Scientist: How does an antibody grip a surface where loops rich in tyrosine and proline, offering mostly rings and backbone, run beside strands of mixed polarity? That is the problem on this CUB domain of the Drosophila melanogaster cubilin homolog.

The target is: CGSIYNALSGKFTSPYYPASYPPNIECLWLLEASMGNSLSLTLESMDLEKSESCNRDYLEVREESESGQLIGVYCGNEVPGVIHSRGAIWMKFKSDDDNVGEGFMASYNYE

The starting antibody Fv is: VH: QVQLVQSGAEVKKPGASVKVSCKAFGYTFTSDAIHWVRQAPGQGLEWVGWIFIINGKTNYAQKFQGRVTMTRDTSISTAYMELSRLRSDDTAVYYCARVDFEIFKIDIWGQGTMVTVSS VL: DIQMTQSPSSVSASVGDRVTIACRASESVFEELNWYQQRPGKAPQLLIYAVSNLQSGVPSRFSGSGSGTDFTLTINSLQPEDFATYYCQQDWGSTVTFGGGTKLEIK

Predicted structure:
Amino acid sequence: CGSIYNALSGKFTSPYYPASYPPNIECLWLLEASMGNSLSLTLESMDLEKSESCNRDYLEVREESESGQLIGVYCGNEVPGVIHSRGAIWMKFKSDDDNVGEGFMASYNYE
Amino acid sequence: QVQLVQSGAEVKKPGASVKVSCKAFGYTFTSDAIHWVRQAPGQGLEWVGWIFIINGKTNYAQKFQGRVTMTRDTSISTAYMELSRLRSDDTAVYYCARVDFEIFKIDIWGQGTMVTVSS
Amino acid sequence: DIQMTQSPSSVSASVGDRVTIACRASESVFEELNWYQQRPGKAPQLLIYAVSNLQSGVPSRFSGSGSGTDFTLTINSLQPEDFATYYCQQDWGSTVTFGGGTKLEIK
């Protein structure tokens, strides 16, 4: 699961949103940006298993790539403010063997 | 060898119930959902619903809400679909299908179970 | 529920022809659109997923395109084994809807 997106805007979800996400998965998204473009990422909804330090079910967001600057790690049901990046956004969703949440929906736009 | 093997054909009278089984082989049964899809003779495909195997959570098409129950028994790697208050337009081949764990799309289908509802 | 409309419902074509099948969603399904092939008497088989990705083992003469509400399956240079029924399928969110199918017959 996951994809590479390069359109001016779009939406995507965890698998089976809003019913429930599967256990033991890792989904990867790369939101590409044309040279010189910035991106915004909005978590429109999120319902992931809450855990201390978000170390069970979580969304991890970074600039550019898996090795890029960490923007944040999120879980639970309180969405962060809009996330901005000067370039591409890399995003990972990971679930453990317990699936108690509905998942998430996200949208992105070129700025 | 990933495969899904379904129970045999059924003939039922209107008002009865039918329960179709779907046994999984060759993969970790608890890793994903099982979908049920039916096809009336000469007609197209119609999604019935899915069951999430690890926790038993279900999601049914609105048309079947209140008449269908999907369950599973993880100890024997088997999913079930039960349809109640049968009527003649429930006559169809009923397929179970699994989702590929890499692409999360239905990729492997059972052989189908013909359910005939006639008086 | 999201309604999926396929056209045409049937098409007659010859080996070597190019065929295009359309699928329209009642609301945006974004890129969550898949295509299945069903030969007579057989279960359906996944052909294309997420609009344009060919499933393993599917010949390159098959292609998919579109986004949002309008999608197309194209078969270039039909072969005898391609005469079957084709279904589009959306899986945006937690529900699934199939199109009505397009039967591809030998002219």
């Amino acid at each position: 699961c996951g994809s590479i997106y390069n359109a001016l805007s779009g939406k995507f979800t965890s698998p089976y949103y809003p019913a429930s996400y599967p256990p033991n998965i890792e989904c990867l998204w790369l939101l590409e940006a044309s040279m010189g473009n910035s991106l915004s990422l909005t978590l429109e909804s999120m319902d992931l298993e809450k855990s201390e330090s978000c170390n069970r079910d979580y969304l991890e967001v970074r600039e550019e790539s898996e090795s890029g600057q960490l923007i944040g790690v999120y879980c639970g049901n309180e969405v962060p403010g809009v996330i901005h990046s000067r370039g591409a956004i890399w995003m990972k969703f990971k679930s453990d063997d317990d699936n108690v949440g509905e998942g998430f929906m996200a949208s992105y736009n070129y700025e | 060898q990933v495969q899904l093997v379904q129970s045999g054909a059924e003939v039922k009278k209107p008002g009865a119930s039918v329960k179709v089984s779907c046994k999984a082989f060759g993969y970790t049964f608890t890793s994903d959902a099982i979908h049920w899809v039916r096809q009336a003779p000469g007609q197209g495909l119609e999604w019935v619903g899915w069951i999430f195997i690890i926790n038993g959570k279900t999601n049914y098409a609105q048309k079947f809400q209140g008449r269908v129950t999907m369950t599973r028994d993880t100890s024997i790697s088997t999913a079930y679909m039960e349809l109640s208050r049968l009527r003649s337009d429930d006559t169809a081949v009923y397929y179970c299908a699994r989702v590929d764990f890499e692409i999360f799309k239905i990729d492997i289908w059972g052989q189908g179970t013909m359910v005939t509802v006639s008086s | 529920d999201i309604q999926m409309t396929q056209s045409p419902s049937s098409v007659s074509a010859s080996v070597g022809d190019r065929v295009t099948i359309a699928c329209r969603a009642s609301e945006s399904v974004f890129e969550e659109l898949n295509w299945y092939q069903q030969r007579p008497g057989k279960a359906p088989q996944l052909l294309i997923y997420a609009v344009s990705n060919l499933q393993s083992g599917v010949p390159s003469r098959f292609s998919g395109s579109g986004s949002g509400t309008d999608f197309t399956l194209t078969i270039n240079s039909l072969q005898p084994e391609d005469f079957a029924t084709y279904y589009c399928q959306q899986d945006w969110g937690s529900t699934v809807t199939f199109g009505g199918g397009t039967k591809l017959e030998i002219k």

Colleague: All the structures and shifts in binding we discuss come from computation, not measurement. Numbering is sequential along each chain, and binder residues are marked VH or VL.

Scientist: The first round puts tyrosine in place of VL Ser94, in CDR-L3. What happens?

Colleague: It is predicted to destabilize the complex severely. The serine lies against target Tyr16, and its backbone hydrogen-bonds to that of target Tyr17. The variant has no reliable pose, but a large ring may crowd this close approach.

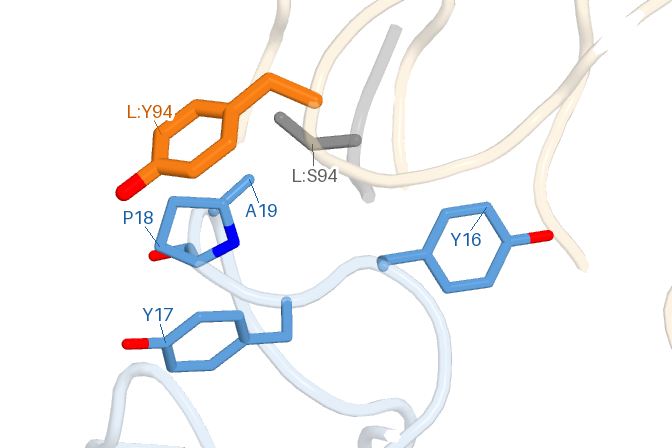
Tyrosine (orange) in place of VL Ser94 (gray), overlaid on the earlier pose, with target Tyr16, Tyr17, Pro18 and Ala19 in blue. These views use one predicted model apiece and draw its polar contacts as dashes; a bond that most other predictions lack is treated as absent in the text.

Scientist: And tyrosine in place of VH Phe52, in CDR-H2?

Colleague: Computed binding goes down. The phenylalanine rests against target Tyr16, Tyr21 and Pro22. The new arrangement is uncertain, though a hydroxyl could be costly to bury among those rings.

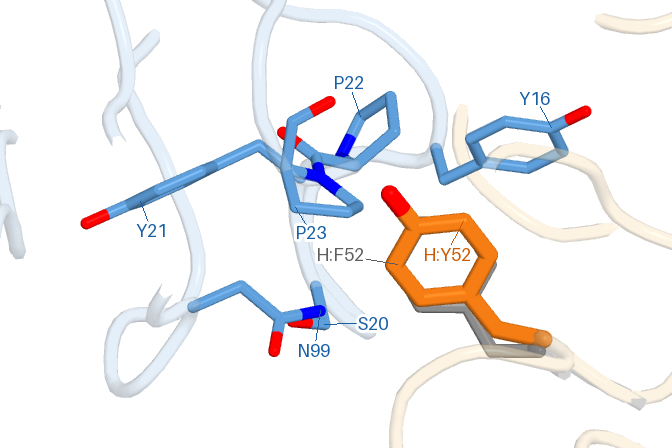
Tyrosine in place of VH Phe52, overlaid on the earlier pose near target Tyr16, Tyr21 and Pro22.

Scientist: What about histidine in place of VH Phe52, with lysine in place of VL Trp92?

Colleague: The pair comes out far behind in the prediction. The CDR-L3 tryptophan covers target Lys11, Phe12 and Thr13, so both mutations make a contacting aromatic position more polar. No trustworthy structure emerges, and neither can be blamed alone.

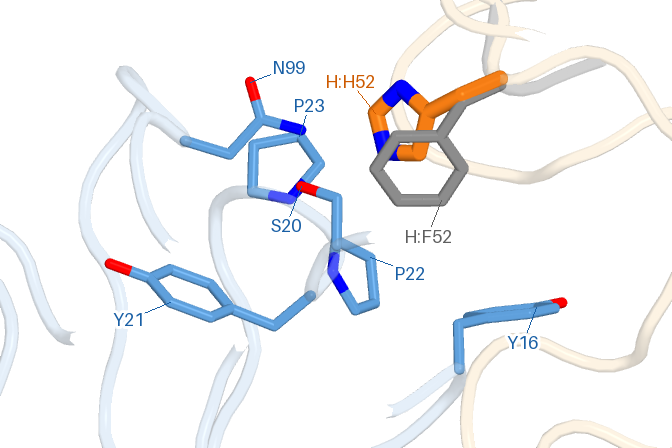
Histidine in place of VH Phe52, overlaid on the earlier pose near target Tyr16, Tyr21 and Pro22.

Scientist: Next is valine in place of VH Ala33, plus tryptophan in place of VH His35, both in CDR-H1.

Colleague: That is expected to reduce affinity, so the starting design remains the current lead. Valine keeps alanine's contact with target Tyr16, and tryptophan presses against and hydrogen-bonds to that tyrosine, which histidine only grazes. However, VH Asp32 and Lys57 lose their hydrogen bonds to target Tyr16 and the Ala19 backbone, respectively. Perhaps the added bulk displaces them.

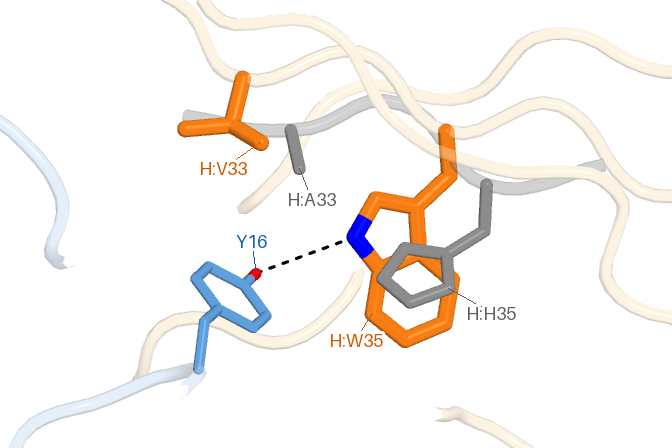
Valine in place of VH Ala33 and tryptophan in place of VH His35, beside target Tyr16.

Scientist: How about serine in place of VH Asp32, with glutamine in place of VH Lys57?

Colleague: Together they are predicted to boost binding, and both join the current lead. Those same hydrogen bonds disappear: serine has no lasting contact, and glutamine only brushes target Ala19 and Ser20. VH Ala33 also leaves target Tyr16, but VH Phe101 in CDR-H3 now meets target Pro22 and Ile25. That nonpolar contact, or shedding charges at the interface, may outweigh the losses, though the mutations' contributions cannot be separated.

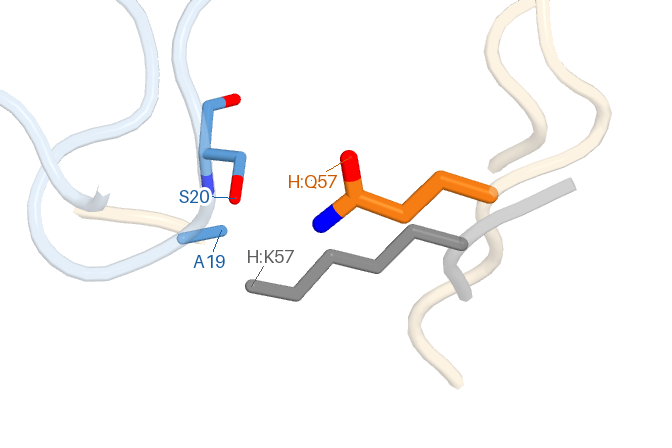
Glutamine in place of VH Lys57, near target Ala19 and Ser20.

Scientist: From there, what does serine in place of VH Phe104 do, alongside leucine in place of VL Gly93?

Colleague: Computed binding drops steeply, with no dependable pose. The CDR-H3 phenylalanine nestles among target Cys1, Pro15, Tyr16, Pro22 and Ile25, while the glycine hardly reaches target Tyr16 and Tyr17. Serine probably cannot cover that nonpolar patch, but this round isolates neither mutation.

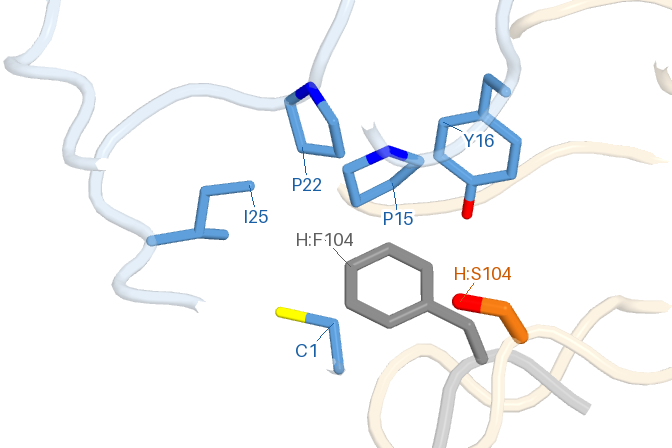
Serine in place of VH Phe104, with target Cys1, Pro15, Tyr16, Pro22 and Ile25.

Scientist: And isoleucine in place of VH Val99, in CDR-H3?

Colleague: It falls far behind the current lead in the prediction. Valine just skims target Tyr16, and the variant cannot be placed reliably. The contacts don't explain so large an effect from one extra carbon.

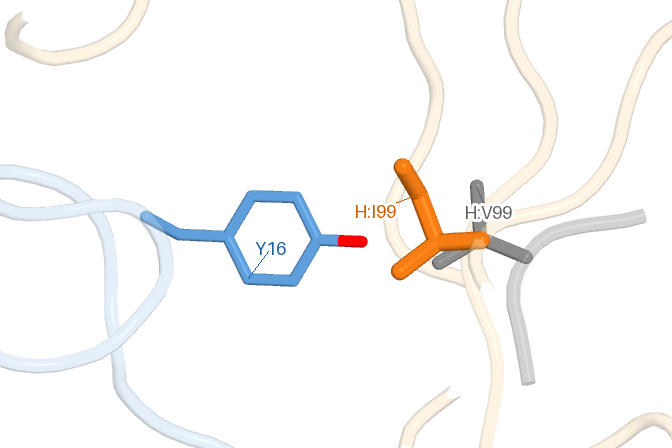
Isoleucine in place of VH Val99, beside target Tyr16.

Scientist: What comes of tryptophan in place of VL Gly93?

Colleague: It is predicted to diminish binding. Where glycine offers almost nothing, tryptophan contacts target Tyr17, Pro18 and Met105, and VL Ser94 gains contact with target Tyr16. Those gains don't account for the result; possibly the bulky indole strains the loop.

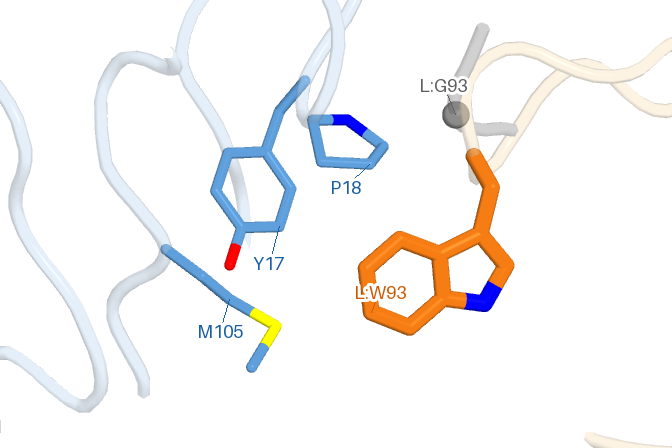
Tryptophan in place of VL Gly93, with target Tyr17, Pro18 and Met105.

Scientist: Over in CDR-L1, what about aspartate in place of VL Phe30?

Colleague: Expected affinity is greatly reduced. The ring lies along target Lys11. One might imagine aspartate forming a salt bridge there, but no credible pose supports it. The lysine's hydrocarbon stem may be what matters.

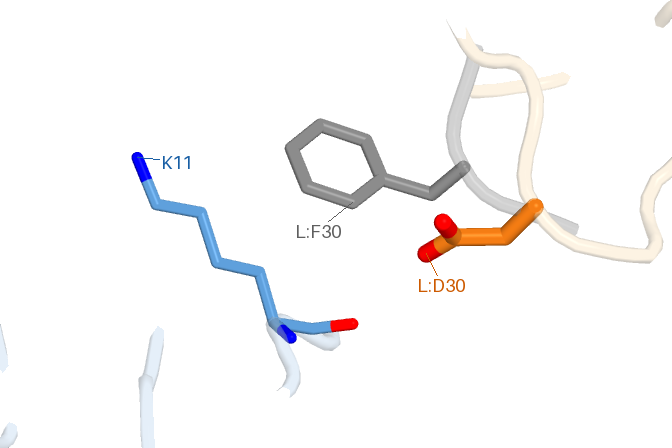
Aspartate in place of VL Phe30, beside target Lys11.

Scientist: And aspartate in place of VH Phe52?

Colleague: That is predicted to destabilize the complex badly, leaving its geometry unresolved. In the current lead, this ring touches target Tyr16, Ser20 and Pro22. Every replacement tried here is more polar and loses ground, suggesting a preference for a nonpolar ring.

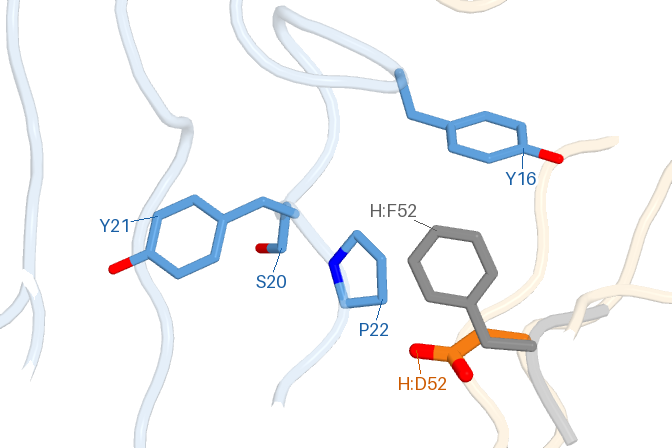
Aspartate in place of VH Phe52, overlaid on the earlier pose near target Tyr16, Ser20, Tyr21 and Pro22.

Scientist: How does isoleucine in place of VH Phe104 fare?

Colleague: It comes out behind in the prediction. Isoleucine retains target Cys1, Pro15 and Tyr16 but misses Pro22 and Ile25, and VH Phe101 loses Ile25 too. A new hydrogen bond from VH Gln57 to target Ser20 apparently doesn't compensate. The patch seems to need a ring's breadth as well as its hydrophobicity.

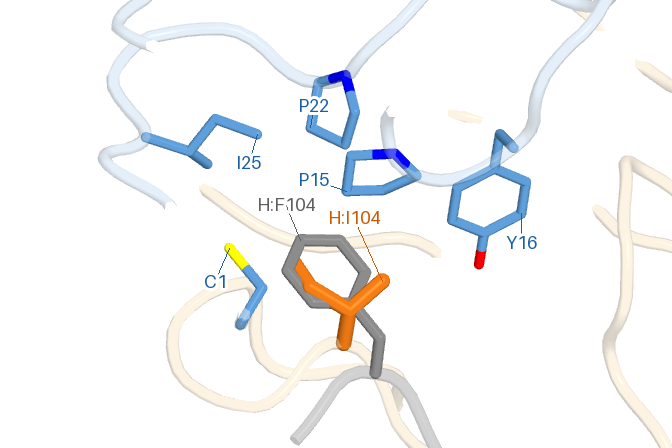
Isoleucine in place of VH Phe104, with target Cys1, Pro15, Tyr16, Pro22 and Ile25.

Scientist: What about phenylalanine in place of VL Trp92?

Colleague: Computed binding declines. Tryptophan here spans target Lys11, Thr13 and Met105, whereas phenylalanine reaches only Thr13. Although VH Gln57 and VL Ser94 gain contacts, the smaller ring probably covers too little of the strands.

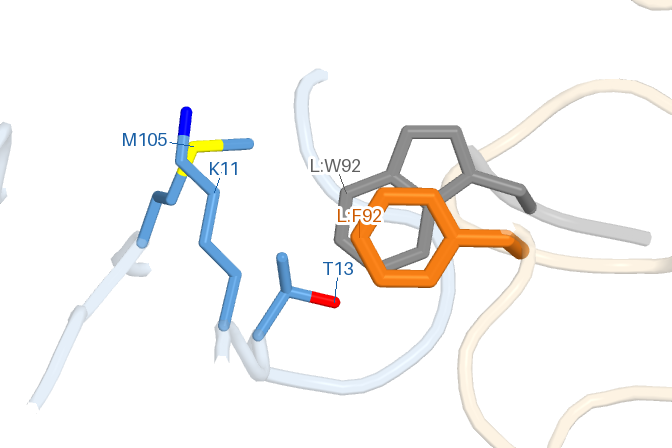
Phenylalanine in place of VL Trp92, with target Lys11, Thr13 and Met105.

Scientist: And leucine in place of VL Gly93, by itself?

Colleague: It is predicted to stabilize the complex and is carried forward. Leucine settles against target Tyr17 and Met105, perhaps filling space glycine leaves empty more comfortably than tryptophan does. VH Ala33, Phe52 and Gln57 gain contacts, though VH Phe101 leaves target Ile25 and VL Ser94 loses its backbone-to-backbone bond with target Tyr17. This points to VH Ser104 as the likely liability in the earlier pairing.

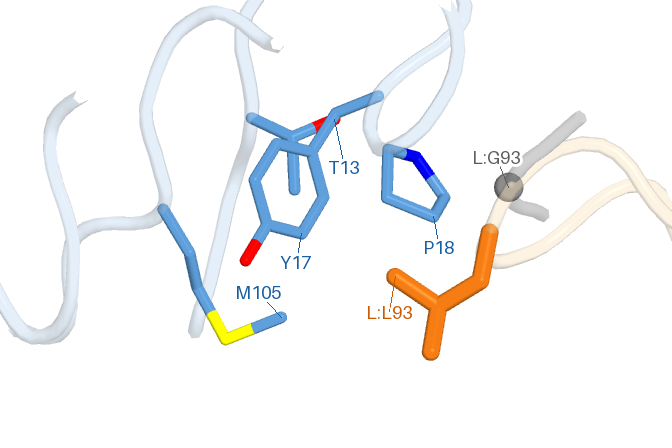
Leucine in place of VL Gly93, with target Thr13, Tyr17, Pro18 and Met105.

Scientist: With leucine next door, what does phenylalanine in place of VL Trp92 do?

Colleague: It is expected to reduce affinity here too. Tryptophan's contact with target Lys11, Phe12 and Thr13 shrinks to a glancing touch on Lys11, again suggesting insufficient reach.

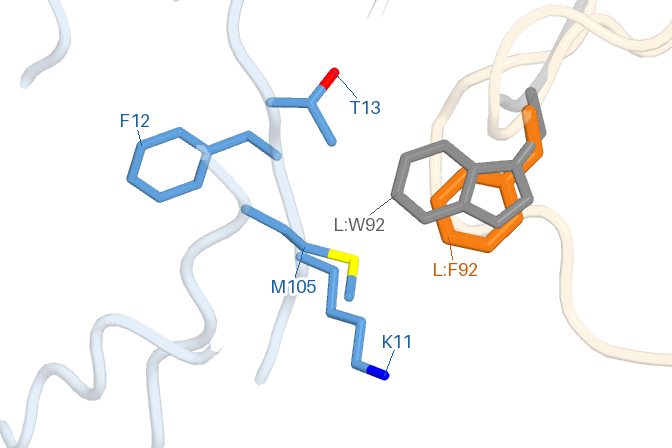
Phenylalanine in place of VL Trp92, with target Lys11, Phe12, Thr13 and Met105.

Scientist: Suppose phenylalanine in place of VL Trp92 comes with alanine in place of VL Ser94?

Colleague: The combination trails the current lead in the prediction. Phenylalanine scarcely meets target Thr13. Alanine stays against target Tyr16, but serine's hydrogen bonds to the target backbone at Tyr16 and Tyr17 give way to a backbone-to-backbone bond with Tyr17. Alanine's own effect remains unclear.

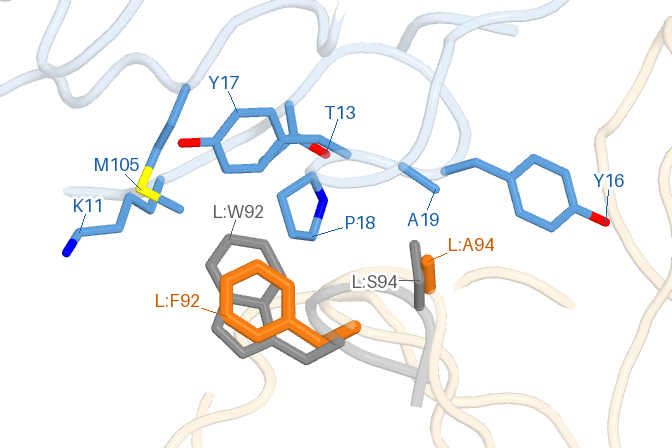
Alanine in place of VL Ser94 and phenylalanine in place of VL Trp92, near target Lys11, Thr13, Tyr16 and Tyr17.

Scientist: Back in CDR-H2, what about glutamate in place of VH Trp50?

Colleague: It is predicted to diminish binding sharply. The indole leans on target Tyr16 and Ala19, while glutamate only grazes Tyr16. VH Phe101 gains that tyrosine, but VH Ala33 and Phe52 lose contacts. A charged side chain is probably a poor substitute for the broad aromatic face.

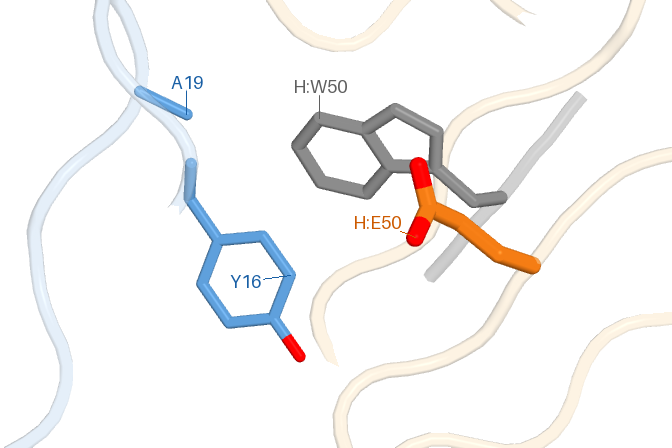
Glutamate in place of VH Trp50, beside target Tyr16 and Ala19.

Scientist: And arginine in place of VH Ser31, in CDR-H1?

Colleague: Computed binding goes up, making this the current lead. Serine has no persistent partner, whereas arginine lies along target Asn24 and hydrogen-bonds to the target backbone at Pro23 and Asn24. Its length and hydrogen-bond donors plausibly make the difference, despite some lost contact at VH Ala33 and Phe52.

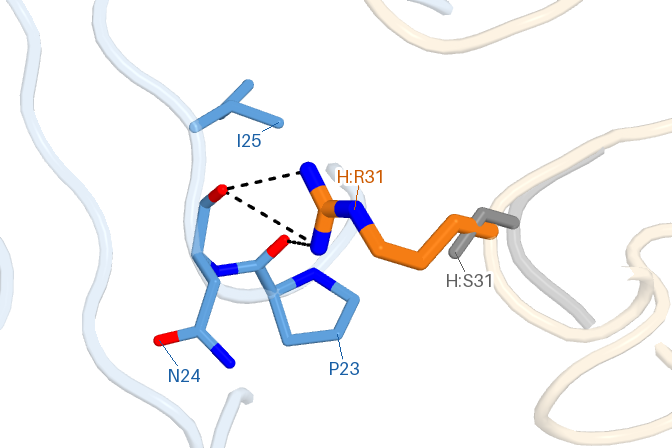
Arginine in place of VH Ser31, with target Pro23, Asn24 and Ile25.

Scientist: On that background, how does isoleucine in place of VH Val99 do?

Colleague: It comes out behind in the prediction. Both side chains contact target Tyr16, but with isoleucine, VH Phe52 trades that tyrosine for target Tyr21, while VH Ala33 gains Tyr16. The extra carbon may disturb the fit around that ring.

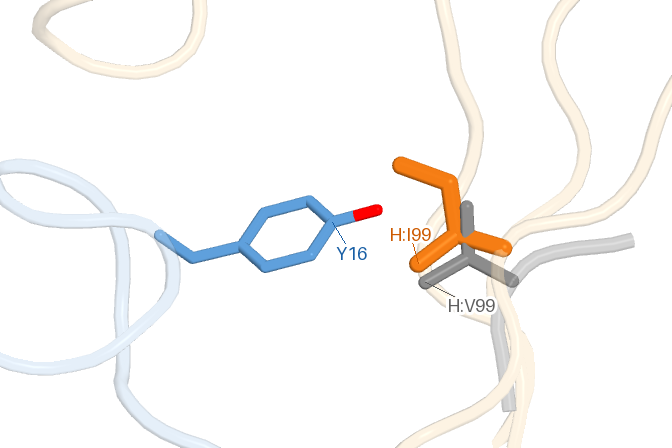
Isoleucine in place of VH Val99, beside target Tyr16.

Scientist: Which design is best overall?

Colleague: The one carrying VH Arg31, Ser32 and Gln57 with VL Leu93. It comes out far ahead of the start in the prediction, with a confidently modelled interface.

Its sequence is: VH: QVQLVQSGAEVKKPGASVKVSCKAFGYTFTRSAIHWVRQAPGQGLEWVGWIFIINGQTNYAQKFQGRVTMTRDTSISTAYMELSRLRSDDTAVYYCARVDFEIFKIDIWGQGTMVTVSS VL: DIQMTQSPSSVSASVGDRVTIACRASESVFEELNWYQQRPGKAPQLLIYAVSNLQSGVPSRFSGSGSGTDFTLTINSLQPEDFATYYCQQDWLSTVTFGGGTKLEIK

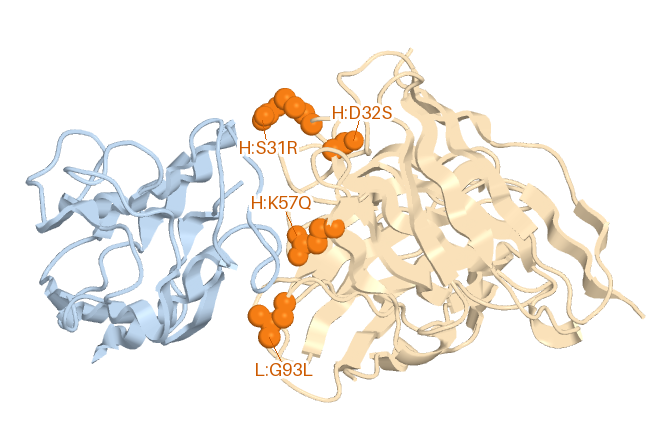
The whole final complex, with the target pale blue, the binder pale orange and side chains that differ from the start as orange spheres.

Scientist: So what does this target want from a binder?

Colleague: The predictions favor broad aromatics: VH Trp50, Phe52 and Phe104 around target Tyr16 and the neighboring prolines, and VL Phe30 and Trp92 over the strand bearing target Lys11. Between them, they favor modest sizes, with valine at VH 99, leucine at VL 93 against target Tyr17, and serine at VL 94. At the edge, they favor long hydrogen-bond donors reaching the target backbone, as VH Arg31 does. VH Gln57 does likewise at target Ser20, though its predicted benefit is known only together with VH Ser32. They argue against shrinking the aromatics or making them more polar, against large rings at VL 93 or 94, and against even slightly more bulk at VH 99.